The binder covers an exposed strand edge and the neighbouring loops of a CopG family transcriptional regulator from Lactobacillales. This surface offers backbone hydrogen bonds, several phenylalanines and a scattering of basic side chains.

Target sequence: MVEKFNRISLTMPNYLLEKLDDYSDWEGQSRSSIISLAVENFLNEKKFADIDNKSIHKITLRDKNSMGSGSIKEFEVGEIVRSNTGREFGVVESIYYDKETKNFEIDLTYPDNQRSTESKFGPITKFVMSSVDYGIAEYK

Starting minibinder, 81 residues: PSLAIRRLAAELARQLPDAEVEPGDDTLVGRYRGLRFEVEAEQTDEGPRYTTYVNLDDLDNEEHADALEDVRKVVNDVGNQ

Backbone model:
Amino acid sequence: MVEKFNRISLTMPNYLLEKLDDYSDWEGQSRSSIISLAVENFLNEKKFADIDNKSIHKITLRDKNSMGSGSIKEFEVGEIVRSNTGREFGVVESIYYDKETKNFEIDLTYPDNQRSTESKFGPITKFVMSSVDYGIAEYK
Amino acid sequence: PSLAIRRLAAELARQLPDAEVEPGDDTLVGRYRGLRFEVEAEQTDEGPRYTTYVNLDDLDNEEHADALEDVRKVVNDVGNQ
Repeated sequence: MVEKFNRISLTMPNYLLEKLDDYSDWEGQSRSSIISLAVENFLNEKKFADIDNKSIHKITLRDKNSMGSGSIKEFEVGEIVRSNTGREFGVVESIYYDKETKNFEIDLTYPDNQRSTESKFGPITKFVMSSVDYGIAEYK
Repeated sequence: PSLAIRRLAAELARQLPDAEVEPGDDTLVGRYRGLRFEVEAEQTDEGPRYTTYVNLDDLDNEEHADALEDVRKVVNDVGNQ
């Protein structure tokens, strides 16, 4: 699906425009690309504040540095996490965002949920993903 | 290192001799076939509980995904002792 682009007009302080143009020249990125990224990051920070007080059942994460469809990772409580070739790593037990480490943590149990007779807690695997590299596309 | 971490390090050395591990007091950092992992041990009333931490991006690499399965098997074996 092709994204629609809209033209907008805006104003900004001259000092900020100069810094924007310096960065644009340094990185080889257009003004509009940089501004779009900054707006997306700002809105994404609002989503992080929102999830800090909510139970997360399903989340869709997007790699901030990727423009391809392969940049999306989805997790849902009760579903199996798989590799790209279908290898099963476990069932999602919980999803949360740790604001101190700025990491998403995806906690898995084994697929069959077998546990030692001597322990209520089997070995736990946590998949960690930095919110520096990933934003929230949507969640519930 | 705590007893839980010493046991884990010994079992990793036994089952995965190519793994490079750095035991701490209640943590262990390791590398195995390119995968970097960390294990935390927490003492509970029912014995030690181990939590394995890996970066999710490692699952995009099938060699690292294979390595993770081997590591998880060892951690599970130790946790069931």

The binder's fourth strand pairs with target I124 to V128. Its second helix lies against target F75, F127 and M129, and its third runs past target R87, F89 and Y110. All structures and effects described here come from computation, not from experiment. Each mutant is compared with the template, the best design so far, and its mutations carry forward only if it becomes the new template.

E46R leaves predicted affinity about the same. The binder's loop glutamate rests against target K120, whereas arginine only grazes target F121, suggesting that the original contact contributes little.

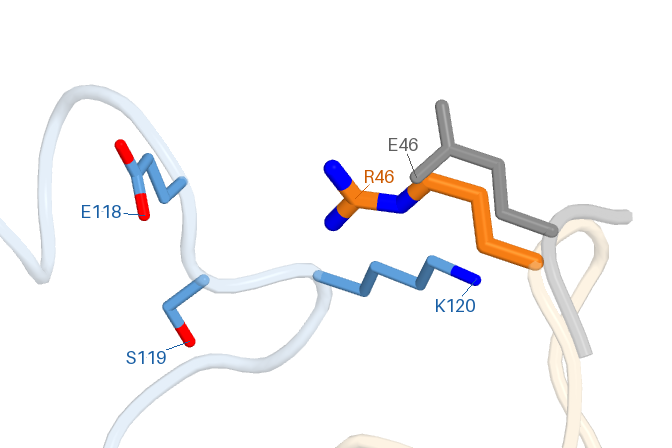
E46R beside target E118, S119 and K120, with the old side chain gray, the new one orange and target residues blue. Only one of the repeated predictions is pictured each time, with dashes for its possible hydrogen bonds; some don't hold up in repeat predictions, and the text doesn't count them.

L56Q+E62I+A65P comes out behind in the prediction. In the template, binder L56 sits among target K73, F75, F127 and M129, E62 bonds to target S83, T85 and R87, and A65 touches target F89. The mutant cannot be placed reliably, so its contacts are unknown. Lost nonpolar packing, lost polar bonds or a proline within a helix could each be responsible.

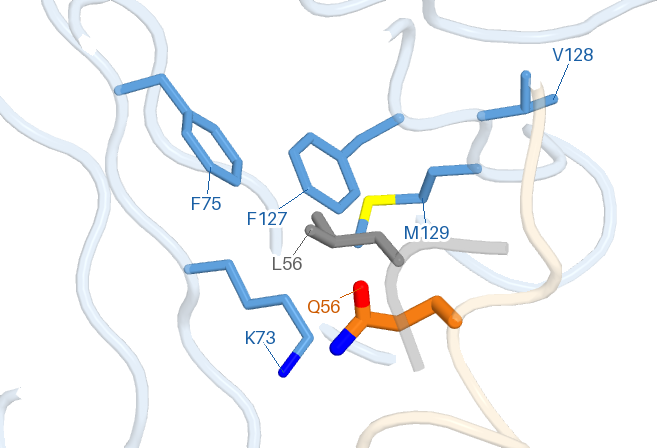
L56Q, overlaid on the template's pose, among target K73, F75, F127 and M129.

E69S scores level with the template. This third-helix glutamate only brushes the target. Serine hydrogen-bonds to target R87, but binder E62 loses its salt bridge to that arginine, perhaps an even trade.

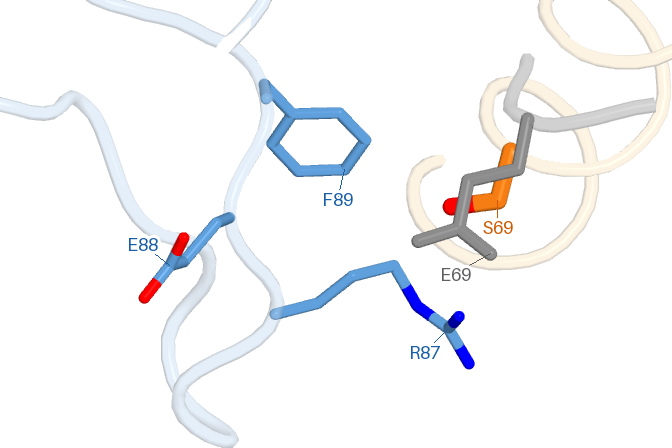
E69S near target R87, E88 and F89.

With D57F, predicted binding is essentially unchanged. The second helix exchanges a hydrogen bond to target Y134 for ring contacts with target D63, S71, K73 and M129, apparently of similar worth.

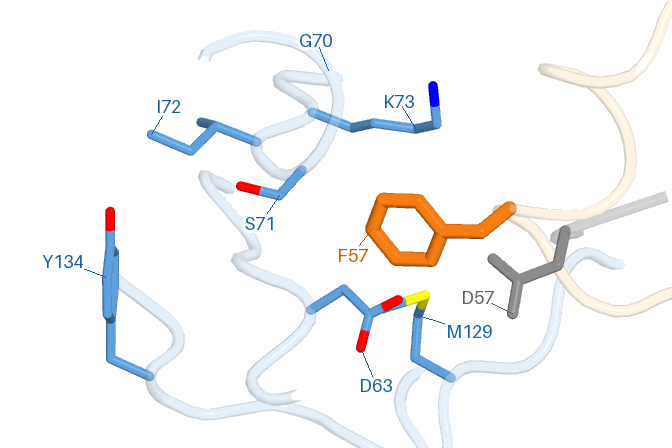
D57F with target D63, S71, K73, M129 and Y134.

G79Y is predicted to bind far more tightly and becomes the template. Glycine, near the end of the third helix, makes no lasting contact. Tyrosine reaches target R115, F121, G122 and P123 and hydrogen-bonds to target S119, while binder T44, E46 and R49 gain contacts with the same loop. The ring probably fills space that glycine leaves empty.

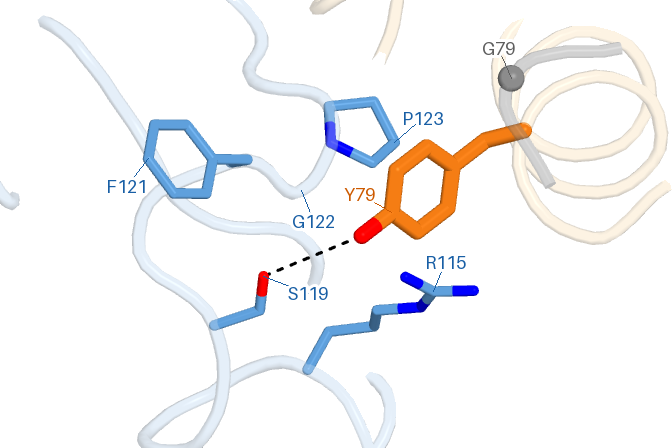
G79Y with target R115, S119, F121, G122 and P123.

E69T makes no appreciable difference to the prediction. In this template the glutamate forms a salt bridge with target R87. Threonine keeps the contact without the charge, so that ion pair seems dispensable.

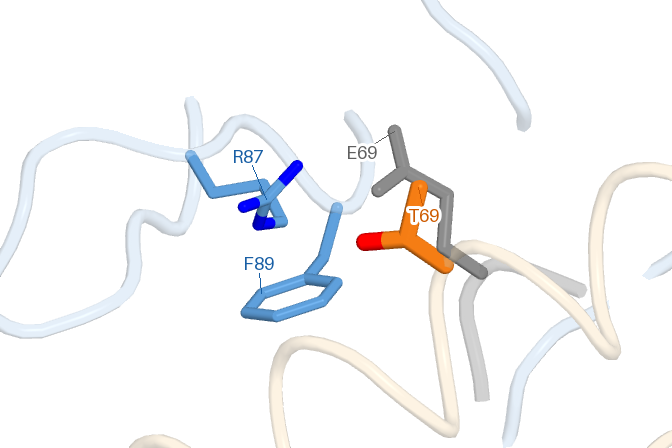
E69T beside target R87 and F89.

Predicted affinity is lower for V54M. Valine, in the pairing strand, makes backbone hydrogen bonds to target K126 and V128. Methionine adds contact with target T125, but both it and binder L56 lose their bonds to target V128. The longer side chain may pry this end of the strands apart.

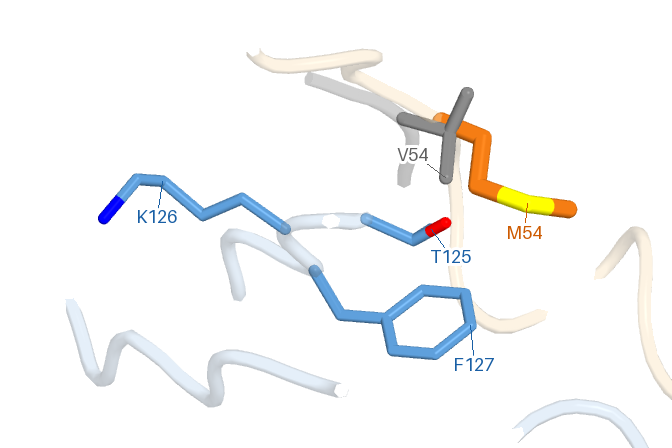
V54M against target T125, K126 and F127.

Y79W ties with the template in the prediction. Tryptophan gives up the hydrogen bond to target S119, gains one to target R115 and still covers target F121, G122 and P123. Either ring appears to suit this loop.

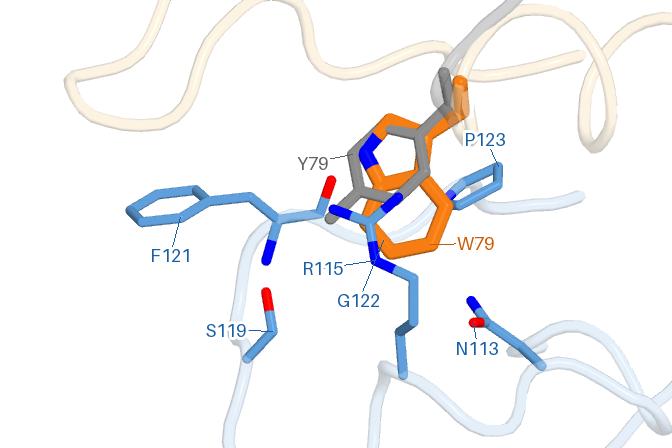
Y79W among target R115, S119, F121 and P123.

R72F is predicted to diminish binding sharply. From the third helix, arginine hydrogen-bonds to the backbone of target F89 and lies along target Y110 and P111. Phenylalanine touches only target F89 and T125, and presumably cannot replace arginine's reach and polar tip.

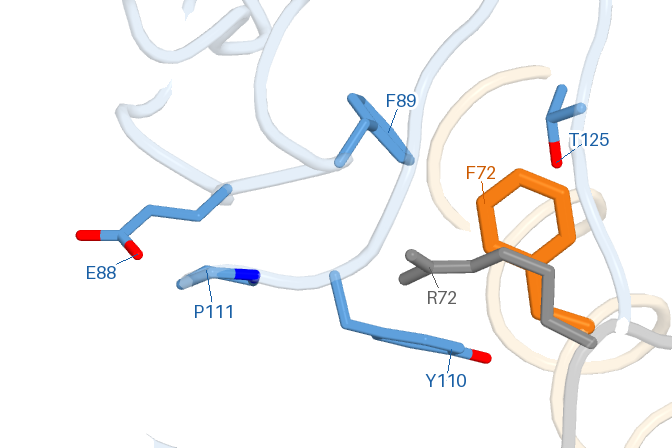
R72F with target F89, Y110, P111 and T125.

L59P scores far below the template. The second-helix leucine contacts target V81, F89 and F127. Proline keeps only the phenylalanines, and binder D57 loses its bond to target Y134. A shorter side chain and a distorted helix are both plausible causes.

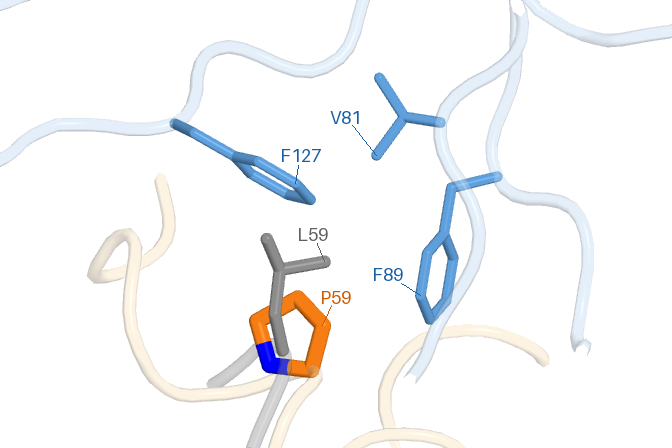
L59P facing target V81, F89 and F127.

For A65H, predicted affinity is much lower. The third-helix alanine rests on target F89, and histidine adds contact with target S83 and a hydrogen bond to target R87. These gains do not explain the loss, although crowding is a possibility.

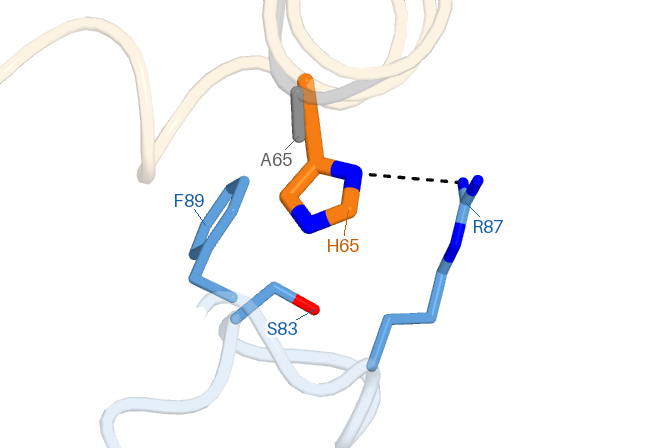
A65H near target S83, R87 and F89.

Y53V+D66E+L68I comes out ahead in the prediction, and all three mutations enter the template. On the strand, valine retains tyrosine's contact with target K126 and adds target V128. In the third helix, the longer glutamate keeps the salt bridge to target R87 and also lies against it, while isoleucine, like leucine, meets target F89 and F127. The fit may be closer, but no single mutation can be credited.

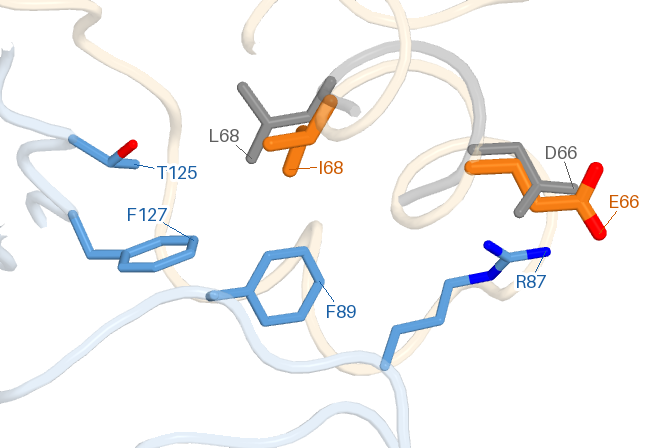
L68I and D66E with target R87, F89, T125 and F127.

L56R is predicted to bind much more weakly. Arginine keeps leucine's contacts with target F75, F127 and M129 but brings a positive charge close to target K73. The binder shifts, and its R49 loses hydrogen bonds to target K120 and G122. Repulsion in a largely nonpolar site is a likely cause.

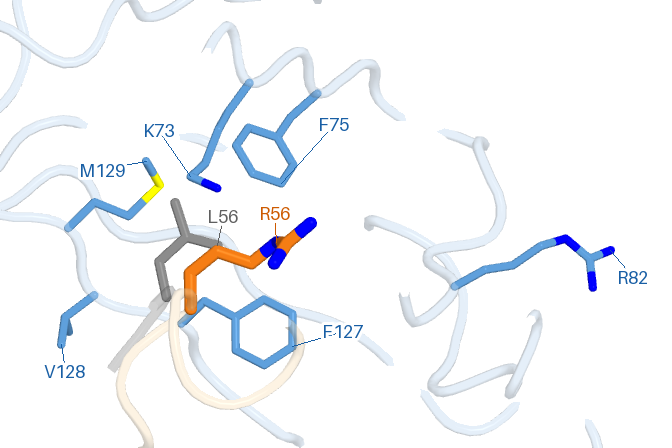
L56R among target K73, F75, F127 and M129.

L56F is predicted to boost binding and joins the template. Phenylalanine meets the same target residues as leucine and preserves the backbone bond to target V128. Its broader, uncharged face probably fills the site better, even though binder D60 loses its salt bridge to target K73.

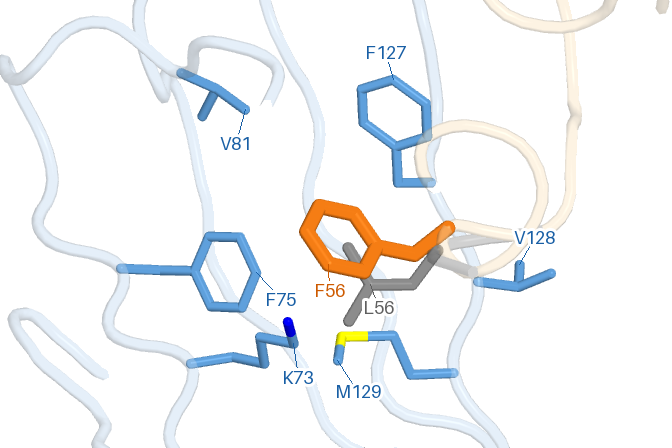
L56F among target K73, F75, F127 and M129.

E46R+R72F+Y79A falls far behind in the prediction. Binder R46 still touches target F121, but F72 abandons target E88, Y110 and P111, and A79 retains only a trace of tyrosine's loop contacts. R72F alone was already costly, and removing the ring at position 79 probably adds to the damage.

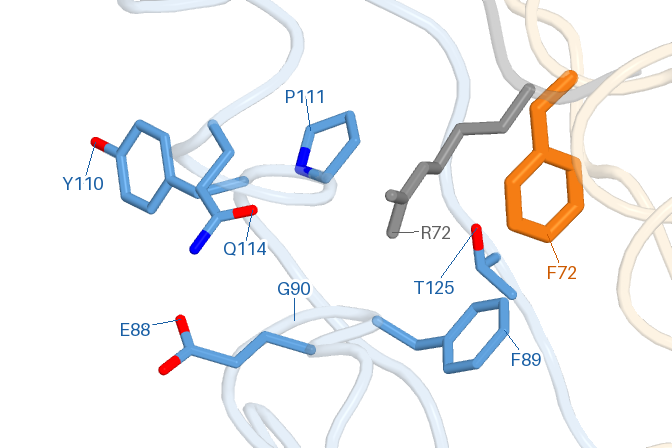
R72F with target E88, F89, Y110, P111 and T125.

Y79F has about the same predicted affinity as the template. Phenylalanine loses the hydrogen bond to target S119 yet still covers target F121, G122 and P123. Together with the tryptophan mutant, this suggests that the ring matters more than the hydroxyl.

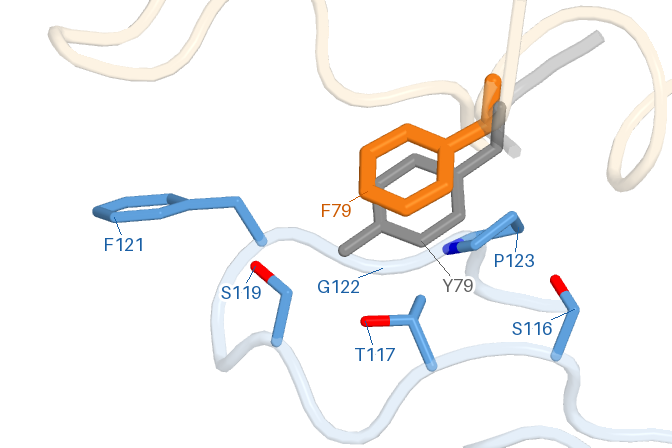
Y79F beside target S119, F121, G122 and P123.

T51S+E62Q+V75Q scores far below the template. On the strand, serine loses threonine's contact with target I124. Binder Q62 gives up the hydrogen bond to target T85 and the salt bridge to target R87, and binder Q75 scarcely reaches target P123, where valine rested. The cost cannot be divided among these losses.

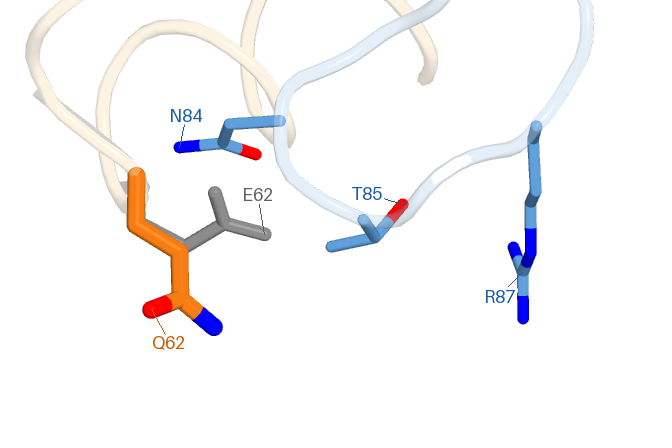
E62Q near target N84, T85 and R87.

E69S, made on the current template, is again neutral in the prediction. Glutamate here contacts target F89 and pairs with target R87, while serine only skims both, another sign that this side chain contributes little.

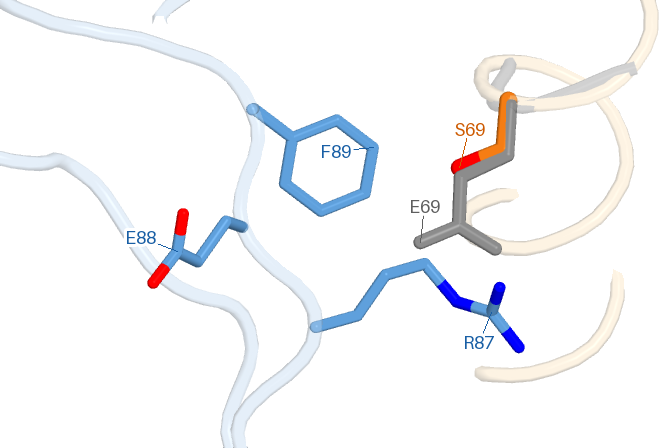
E69S with target R87, E88 and F89.

Y50D+E66I+I68Y is predicted to bind more weakly. Binder position 50 loses its backbone bond to target I124, I66 cannot form the salt bridge to target R87, and the bulkier Y68 reaches beyond target F89 to T125 and F127. The binder shifts and its R49 loses polar contacts, so the new packing apparently fails to compensate.

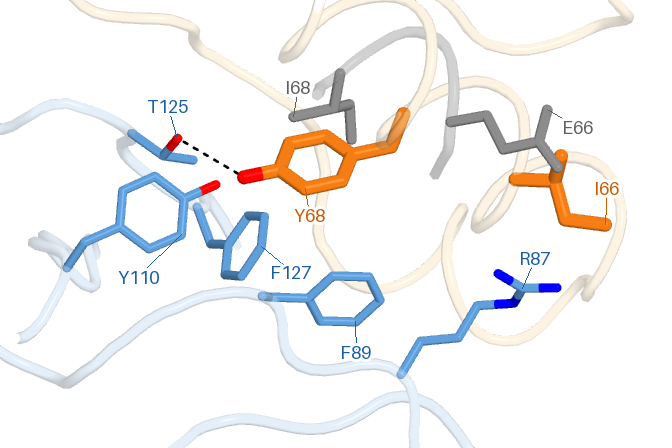
I68Y and E66I with target R87, F89, T125 and F127.

The best design carries Y53V+L56F+D66E+L68I+G79Y. Its interface is modelled with confidence, and its predicted affinity is far higher than that of the start.

Final sequence: PSLAIRRLAAELARQLPDAEVEPGDDTLVGRYRGLRFEVEAEQTDEGPRYTTVVNFDDLDNEEHAEAIEDVRKVVNDVYNQ

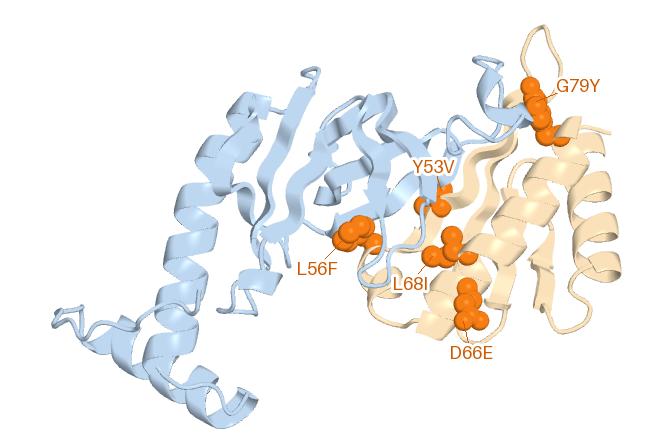
The final complex, with the target pale blue, the binder pale orange and the mutated side chains as orange spheres.

The predictions favor a binder that pairs its strand with target I124 to V128 and places a ring near each end. Binder position 79 needs an aromatic side chain over target F121 to P123, with tyrosine, phenylalanine and tryptophan serving about equally. At position 56, phenylalanine is the best residue tried against target F75, F127 and M129.

Between these anchors, the predictions favor keeping binder V54, L59, a small A65 and the long, polar R72. Binder V53, E66 and I68 are supported only as a group, as is retaining T51, E62 and V75, while positions 46, 57 and 69 tolerate the substitutions tried. The changes to avoid are a positive charge at 56 beside target K73, extra bulk at 54 or 65, proline at 59 and phenylalanine in place of R72.